The target is a bacterial thioredoxin family protein.

Target sequence: MAPKSGAAIQVMGTGCASCHTLLENTQEAVRSLGLNVDVEYVQDMATIAGYGVMSLPALVVHGKVVSTGKVLKPAQIEALLKDGKE

Starting nanobody, numbered sequentially along its chain: EVQLQASGGGLVQAGGSLRLSCAASGSISNVLSYAWYRQSPGKERELVAKSRRGRIYEADSVKGRFTISNDAAKNTVDLQMNSLKPEDTAVYYCNAIFEGERGYGPYHSIVWGQGTQVTVSS

This is the structural model for those sequences.
């Protein structure tokens, strides 16, 4: 059964160090904004392909790919999460 | 940018064999991993077989029947499929994961080939 949430924040990666850093930075941004959501870590390549992601690590907010192939800092992620209201 | 082209699909009777081939437009000798996936109508794409740094994974549904390999001379990743069953009917996709643009970076590039149809009649 595939996950079903429009509010999900997801980090996609291969388990490499940079992928985990993005995950940690995303969790920090979520905490700093006071958001009451968990950040999902996605490693399944078929799932990742379903989002059209071609570079890792990636950040997906409410089903929308907002970053690929780079490790964002917490402040950058906070800005993206605020803009993702739309 | 490396591109992948899958071929070798077709119609085959149950119990038959097919060999799928995935040709790369550039060298795959330093690729991190390569894999075959499949997708049947109405179902999600699923992993069939994968090779990562020489370690082989095979899905339980195909264990003992399918063999993934690479041919450096032809620059291909192949899937030998034996003892085919109607349940193996699907579009088959090859996939590769490469090191980042420097080859040693902390991030990866994902490349998918176009699908090739395999139809197994009963």
């Amino acid at each position: 059964m595939a996950p079903k949430s429009g509010a999900a924040i997801q980090v996609m990666g291969t388990g490499c160090a940079s992928c985990h850093t993005l995950l940690e930075n995303t969790q920090e941004a979520v905490r700093s904004l006071g958001l009451n959501v968990d950040v999902e870590y996605v490693q399944d390549m078929a799932t990742i392909a379903g989002y059209g992601v071609m570079s890792l690590p990636a950040l997906v907010v409410h089903g929308k790919v907002v970053s690929t192939g780079k490790v964002l800092k917490p402040a950058q992620i906070e800005a993206l999460l605020k803009d993702g209201k739309e | 940018e490396v591109q992948l082209q899958a071929s070798g699909g077709g119609l085959v009777q149950a119990g038959g064999s097919l060999r799928l081939s995935c040709a790369a437009s550039g060298s795959i000798s330093n690729v991190l991993s390569y894999a075959w996936y499949r997708q049947s109508p109405g179902k999600e794409r699923e992993l069939v077989a994968k090779s990562r740094r020489g370690r082989i994974y095979e899905a339980d549904s195909v264990k003992g029947r399918f063999t993934i390999s690479n041919d450096a001379a032809k620059n291909t990743v192949d899937l030998q499929m034996n003892s085919l069953k109607p349940e193996d009917t699907a579009v088959y996709y090859c996939n590769a994961i490469f090191e980042g643009e420097r080859g040693y970076g902390p991030y990866h590039s994902i490349v998918w080939g176009q699908g090739t149809q395999v139809t197994v009649s009963s």

All structures and binding effects here are predictions from computer models, not measurements.

## Mutant 1: I110->P

The binder's I110, in CDR3, lies against target M45, M54 and L56, and its backbone hydrogen-bonds to that of M54. Predicted binding after I110->P is far weaker, so the starting sequence remains the working design. The model cannot place the mutant reliably. Proline has no backbone NH and restricts the chain, so it probably disrupts both the pairing and the hydrophobic fit.

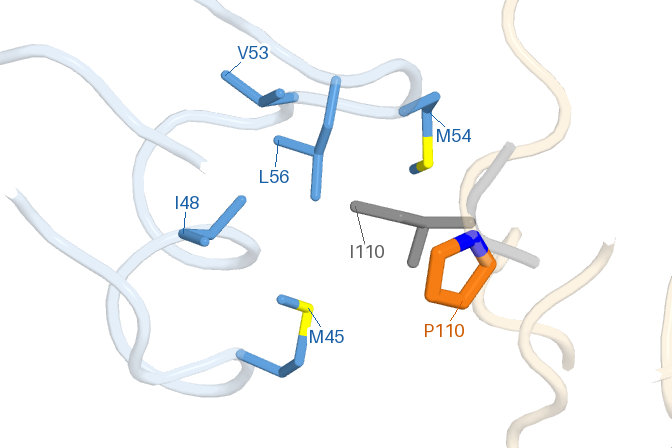
I110->P laid onto the earlier pose near target M45, M54 and L56, with the old side chain gray, the new one orange and target residues blue. The close-ups each come from a single predicted structure, whose polar contacts are dashed; the text counts only contacts that most of the models share.

## Mutant 2: I97->A

The binder's I97, also in CDR3, rests against target M45. The I97->A swap sharply decreases predicted affinity and is dropped. No dependable complex emerges. Alanine is likely too short to cover the methionine.

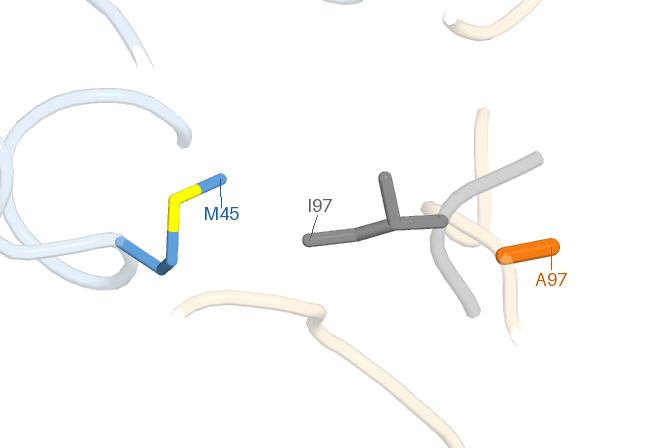
I97->A with target M45.

## Mutant 3: I110->M

We return to binder I110, among target M45, M54 and L56. Next to the working design, the I110->M mutant is predicted to bind far worse, and it is discarded. Its placement is again uncertain. Methionine is hydrophobic and keeps the backbone NH, so the site may also need isoleucine's compact, branched shape, which suits an extended backbone.

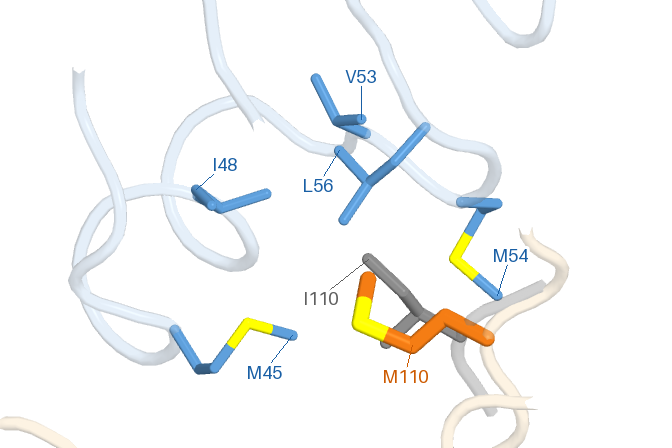
I110->M near target M45, M54 and L56.

## Mutant 4: I56->L and I97->V

The binder's I56, in CDR2, makes no lasting contact with the target, while its I97 touches target M45. Benchmarked against the working design, the pair ranks higher for predicted binding, and both swaps are carried forward.

Binder L56 stays off the interface, and V97 still meets M45. Binder N95 now reaches M45 too, and binder H108 settles against target L56. A slightly smaller branched residue at 97 may let the surfaces close up, but neither swap is tested alone, so we cannot assign the credit.

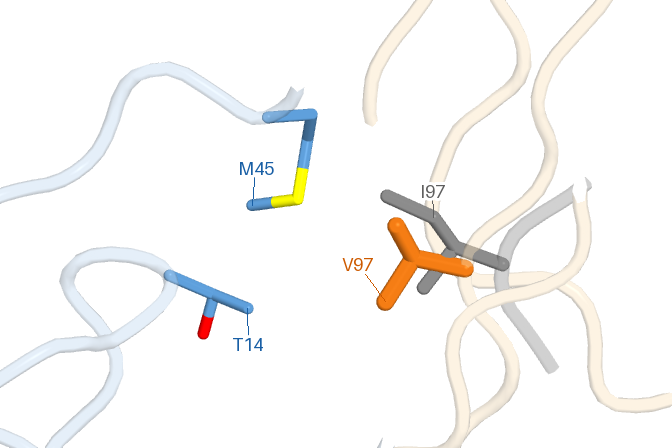
I97->V with target T14 and M45.

## Mutant 5: L32->S and P106->S

The binder's L32, in CDR1, touches target T14, and its P106, in CDR3, only grazes target L56. With L32->S and P106->S, predicted affinity worsens, and both are dropped.

S32 loses hold of the target. S106 makes a hydrogen bond involving the backbone with target S18, but binder H108 no longer lies against target L56. The lost packing may outweigh the new bond, and either swap could be responsible.

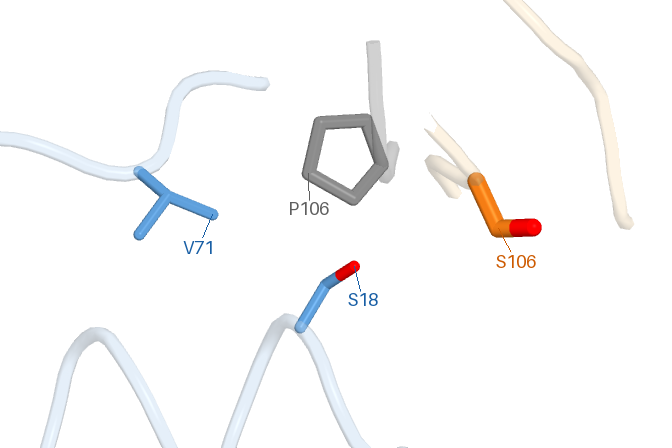
P106->S with target S18 and V71.

## Mutant 6: P106->A

Now binder P106, with its light touch on target L56, changes alone. Binding after P106->A is predicted to be weaker, so proline stays. A106 only brushes target S18, L56, P57 and V71. With so little contact at stake, proline's value may lie in holding the loop's shape.

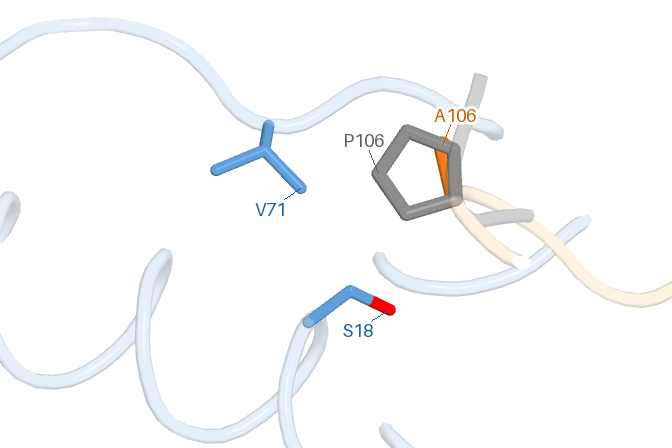
P106->A with target S18 and V71.

## Mutant 7: P106->H

The same binder proline, at the fringe of target L56, gives way to a polar ring. The P106->H swap decreases predicted affinity and is not kept. H106 gains a backbone hydrogen bond with target S18, while binder H108 loses its packing against target L56. This repeats the exchange seen with serine and suggests that the loop shifts.

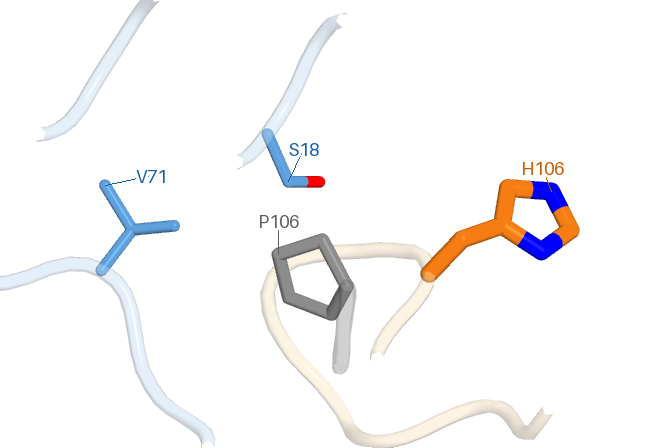
P106->H with target S18 and V71.

## Mutant 8: P106->Y

Tyrosine offers a much larger surface than binder P106, which scarcely reaches target L56. The P106->Y mutant is predicted to bind worse than the working design and is set aside. Y106 merely skims target S18, L56, P57 and V71, and binder H108 again loses its side-chain contact with L56. The extra bulk apparently finds no pocket.

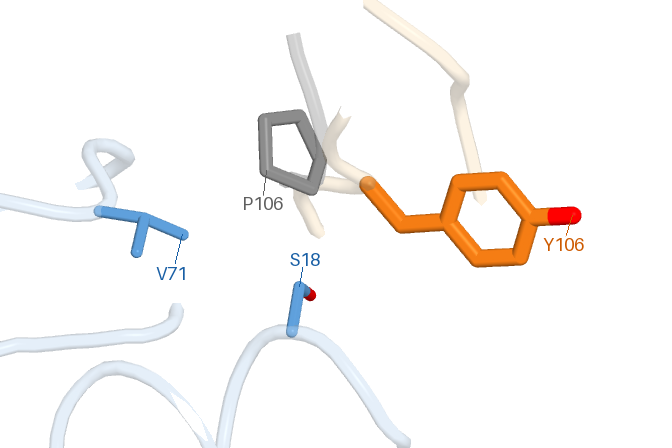
P106->Y with target S18 and V71.

## Mutant 9: P106->M

Here a flexible hydrophobic chain replaces binder P106 and its faint contact with target L56. The P106->M mutant ranks below the working design for predicted binding, and proline is retained. M106 makes the backbone hydrogen bond with target S18, this time without costing binder H108 its packing. That packing therefore cannot explain every loss. What these varied replacements share is the absence of proline's ring, which points to loop rigidity.

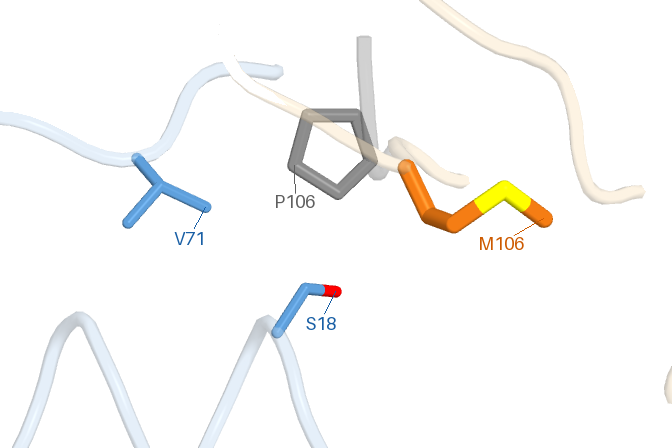
P106->M with target S18 and V71.

## Mutant 10: H108->F and I110->N

In CDR3, binder H108 touches target T14, C16 and L56 and pairs with the backbone of L56. Binder I110 sits among target M45, M54 and L56 and pairs with the backbone of M54. With H108->F and I110->N, predicted affinity worsens greatly, and the pair is rejected.

The model finds no trustworthy arrangement. A polar amide at 110 is a plausible cause, given the greasy surroundings, but this mutant cannot separate the two swaps.

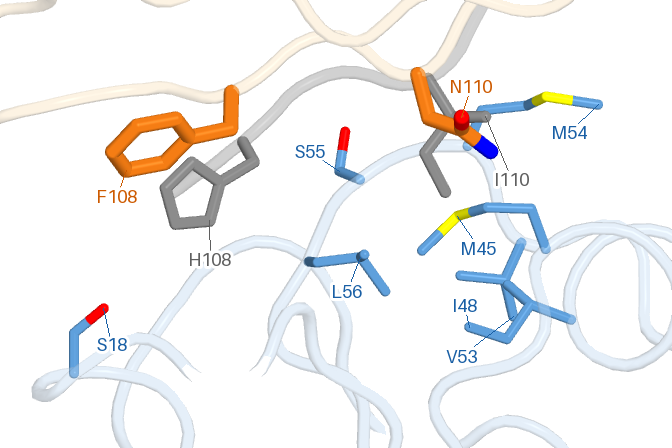
H108->F and I110->N laid onto the earlier pose near target S18, M45, M54 and L56.

## Mutant 11: Y107->L

The binder's Y107, in CDR3, makes only glancing contact with target L56, P57 and G69. Predicted binding after Y107->L is stronger, and the mutant becomes the working design.

L107 nestles against target P57, G69 and K70, and its backbone hydrogen-bonds to that of G69. Leucine seems to fit where the larger ring does not, letting the backbones meet. The rest of the binder adjusts: V97 reaches target T14, I110 reaches V53, and H108 hydrogen-bonds to S18, while L32 and H108 both let go of T14.

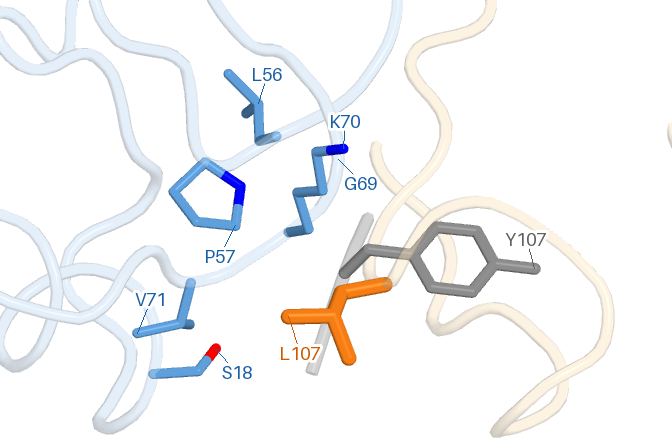
Y107->L with target P57, G69 and K70.

## Mutant 12: L107->D

Binder L107 lies against target P57, G69 and K70 and pairs with the G69 backbone. The L107->D swap greatly decreases predicted affinity, so leucine stays.

D107 hydrogen-bonds to target S55 and still touches G69, but the backbone pairing and the contacts with P57 and K70 are gone. Binder P106 moves from target S55 and G69 to V71. A carboxylate is costly to remove from water, and the new bond probably cannot repay that cost and the lost fit.

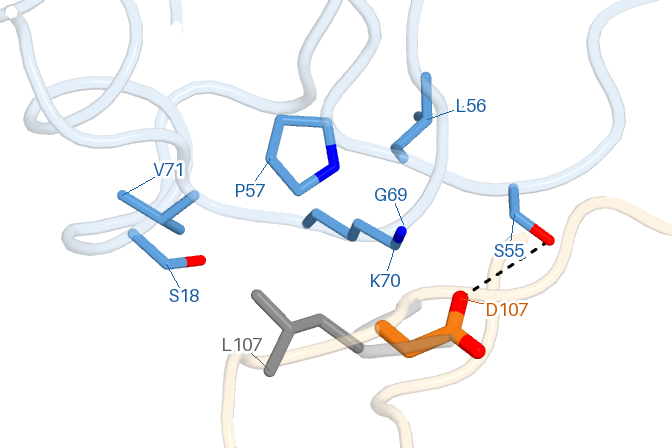
L107->D with target S55, P57, G69 and K70.

## Mutant 13: V97->T

Binder V97 now touches target T14 and M45. Next to the working design, the V97->T mutant is expected to bind far worse, and it is dropped. It has no reliable modelled position. Threonine has nearly valine's shape, with a hydroxyl in place of a methyl, so polarity beside M45 is the likely problem.

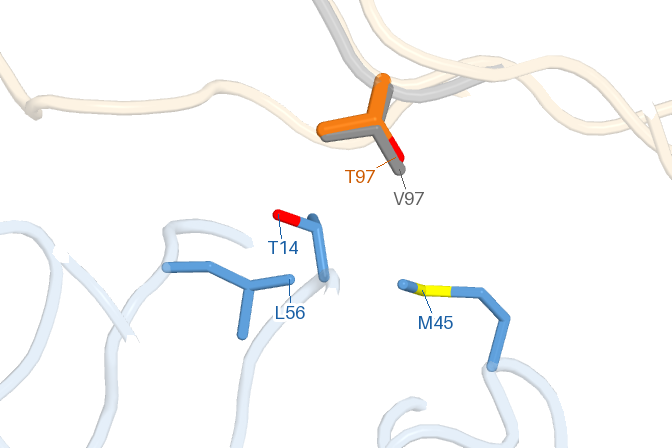
V97->T with target T14, M45 and L56.

## Mutant 14: R52->S

The binder's R52, in CDR2, hydrogen-bonds to the backbone of target T14 and G15 and leans on G15. The R52->S mutant ranks about equally with the working design for predicted binding, and arginine is kept. S52 only just reaches T14. The arginine's bonds seem to add little, perhaps because water can satisfy the same backbone groups.

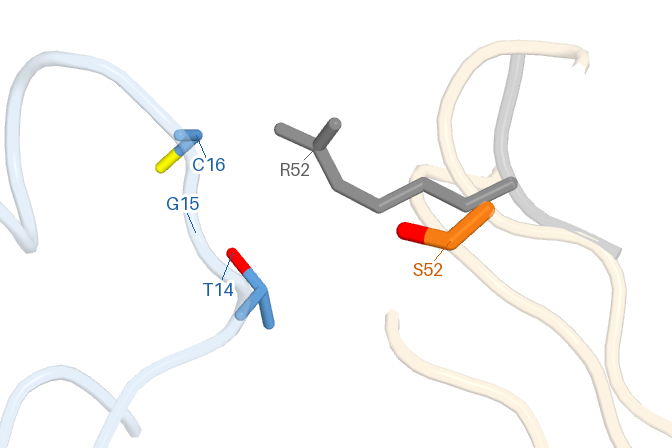
R52->S with target T14, G15 and C16.

## Mutant 15: P106->Y and L107->T

Binder P106 rests on target S55 and G69, while binder L107 meets P57, G69 and K70 and pairs with the G69 backbone. With P106->Y and L107->T, predicted affinity worsens sharply, and neither is kept.

Y106 lies against target S18 and makes a backbone hydrogen bond with it. T107 touches only G69, without the pairing, and binder L32 regains target T14. Both swaps may contribute, since one removes the loop's rigid residue and the other its hydrophobic reach.

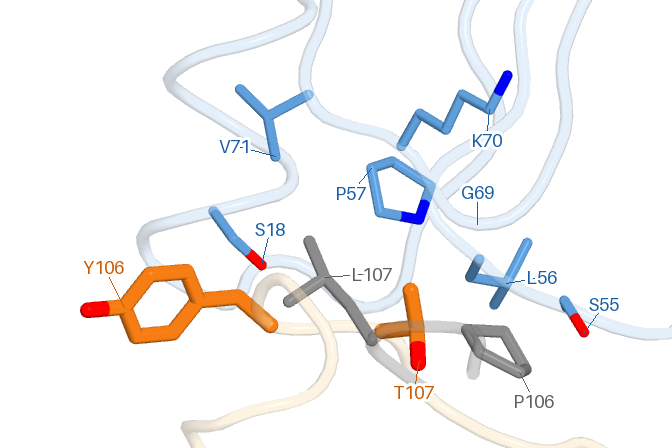
P106->Y and L107->T with target S18, S55, P57, G69 and K70.

## Mutant 16: L107->G

This swap removes the binder side chain that touches target P57, G69 and K70. Binding after L107->G is predicted to be weaker, so leucine remains.

G107 keeps the backbone bond to G69 but none of the packing. Binder P106 leaves target S55 and G69, and binder H108 gains a backbone hydrogen bond with S55. The loss is smaller than with aspartate, which suggests that the G69 pairing and the leucine side chain each contribute.

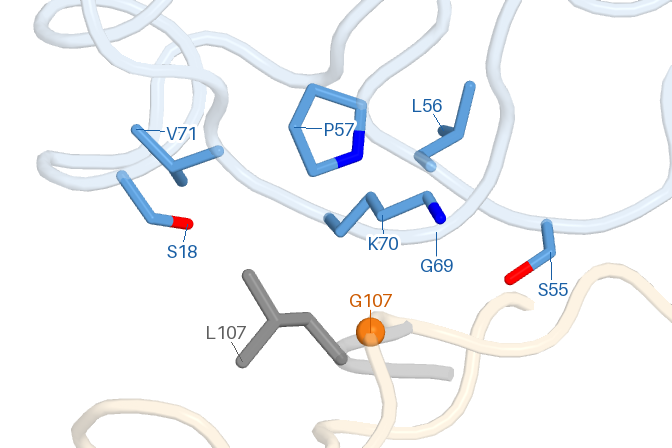
L107->G with target S55, P57, G69 and K70.

## Mutant 17: G100->S and L107->T

The binder's G100, in CDR3, has no regular contact with the target, whereas its L107 engages target P57, G69 and K70. Together, G100->S and L107->T greatly decrease predicted affinity, and both are dropped.

S100 stays clear of the target, and T107 again touches only G69, without the backbone bond. Binder V97 loses target T14 as binder L32 gains it, and binder P106 leaves S55 and G69. Threonine is the common suspect in this mutant and mutant 15, although it is never tested alone.

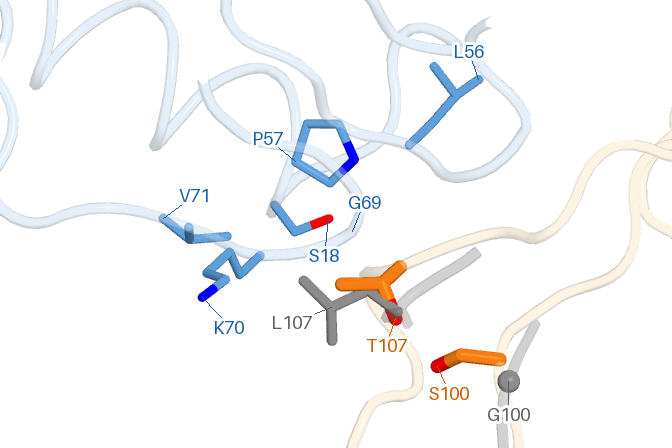
G100->S and L107->T with target P57, G69 and K70.

## Mutant 18: H108->F

Binder H108 touches target C16 and L56, hydrogen-bonds to S18 and pairs with the L56 backbone. Next to the working design, the H108->F mutant is predicted to bind better, and the swap is kept.

F108 preserves the pairing and lies against target T14, C16, C19 and L56. Binder L32 now meets T14 and C16, while binder V97 loses T14 and binder I110 loses V53. A nonpolar ring probably suits the cysteines and leucine well enough to outweigh the lost S18 bond. This result also points to I110->N as the trouble in mutant 10, though the surrounding sequence differs there.

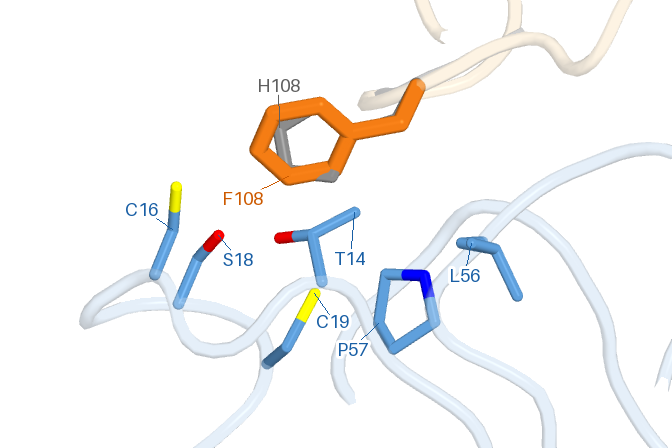
H108->F with target T14, C16, C19 and L56.

## What this target wants

The best design overall carries I56->L, I97->V, Y107->L and H108->F. It is predicted to bind far better than the starting nanobody, and its interface is modelled with confidence.

Final sequence: EVQLQASGGGLVQAGGSLRLSCAASGSISNVLSYAWYRQSPGKERELVAKSRRGRLYEADSVKGRFTISNDAAKNTVDLQMNSLKPEDTAVYYCNAVFEGERGYGPLFSIVWGQGTQVTVSS

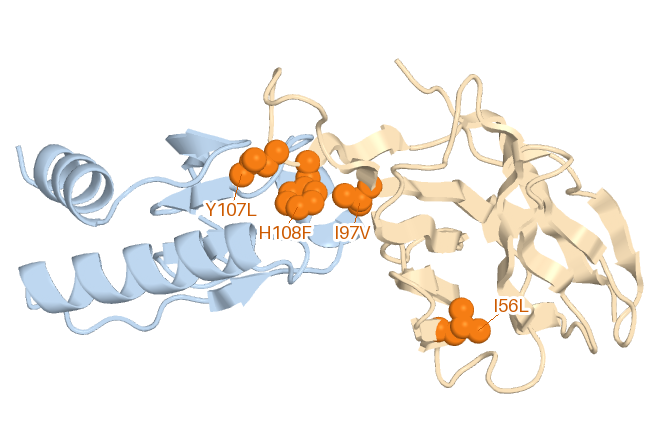
The final complex, with the target pale blue, the binder pale orange and the side chains that differ from the start as orange spheres.

The predictions favor a CDR3 that pairs its backbone with the target's while filling the neighboring surface with hydrophobic side chains. Binder positions 107, 108 and 110 hydrogen-bond to the backbone of target G69, L56 and M54, respectively. Leucine is preferred at 107, against target P57 and K70, and phenylalanine at 108, against C16, C19 and L56. Isoleucine is preferred at 110, among M45, M54 and L56. Position 97 calls for a branched nonpolar residue such as valine beside target M45, and 106 calls for proline, probably to shape the loop.

The binder's framework residues Y37 and W112 also cover target M45 and A46, and Y37 hydrogen-bonds to D44 and the M45 backbone. Neither is varied, so their importance is untested. Binder R52 appears dispensable.

The predictions argue against alanine or threonine at 97, replacing the proline at 106, and proline, methionine or probably asparagine at 110. At 107 they disfavor tyrosine, aspartate, glycine and probably threonine. Above all, they favor keeping snug hydrophobic packing and backbone pairing over trading either for a stray hydrogen bond to target S18 or S55.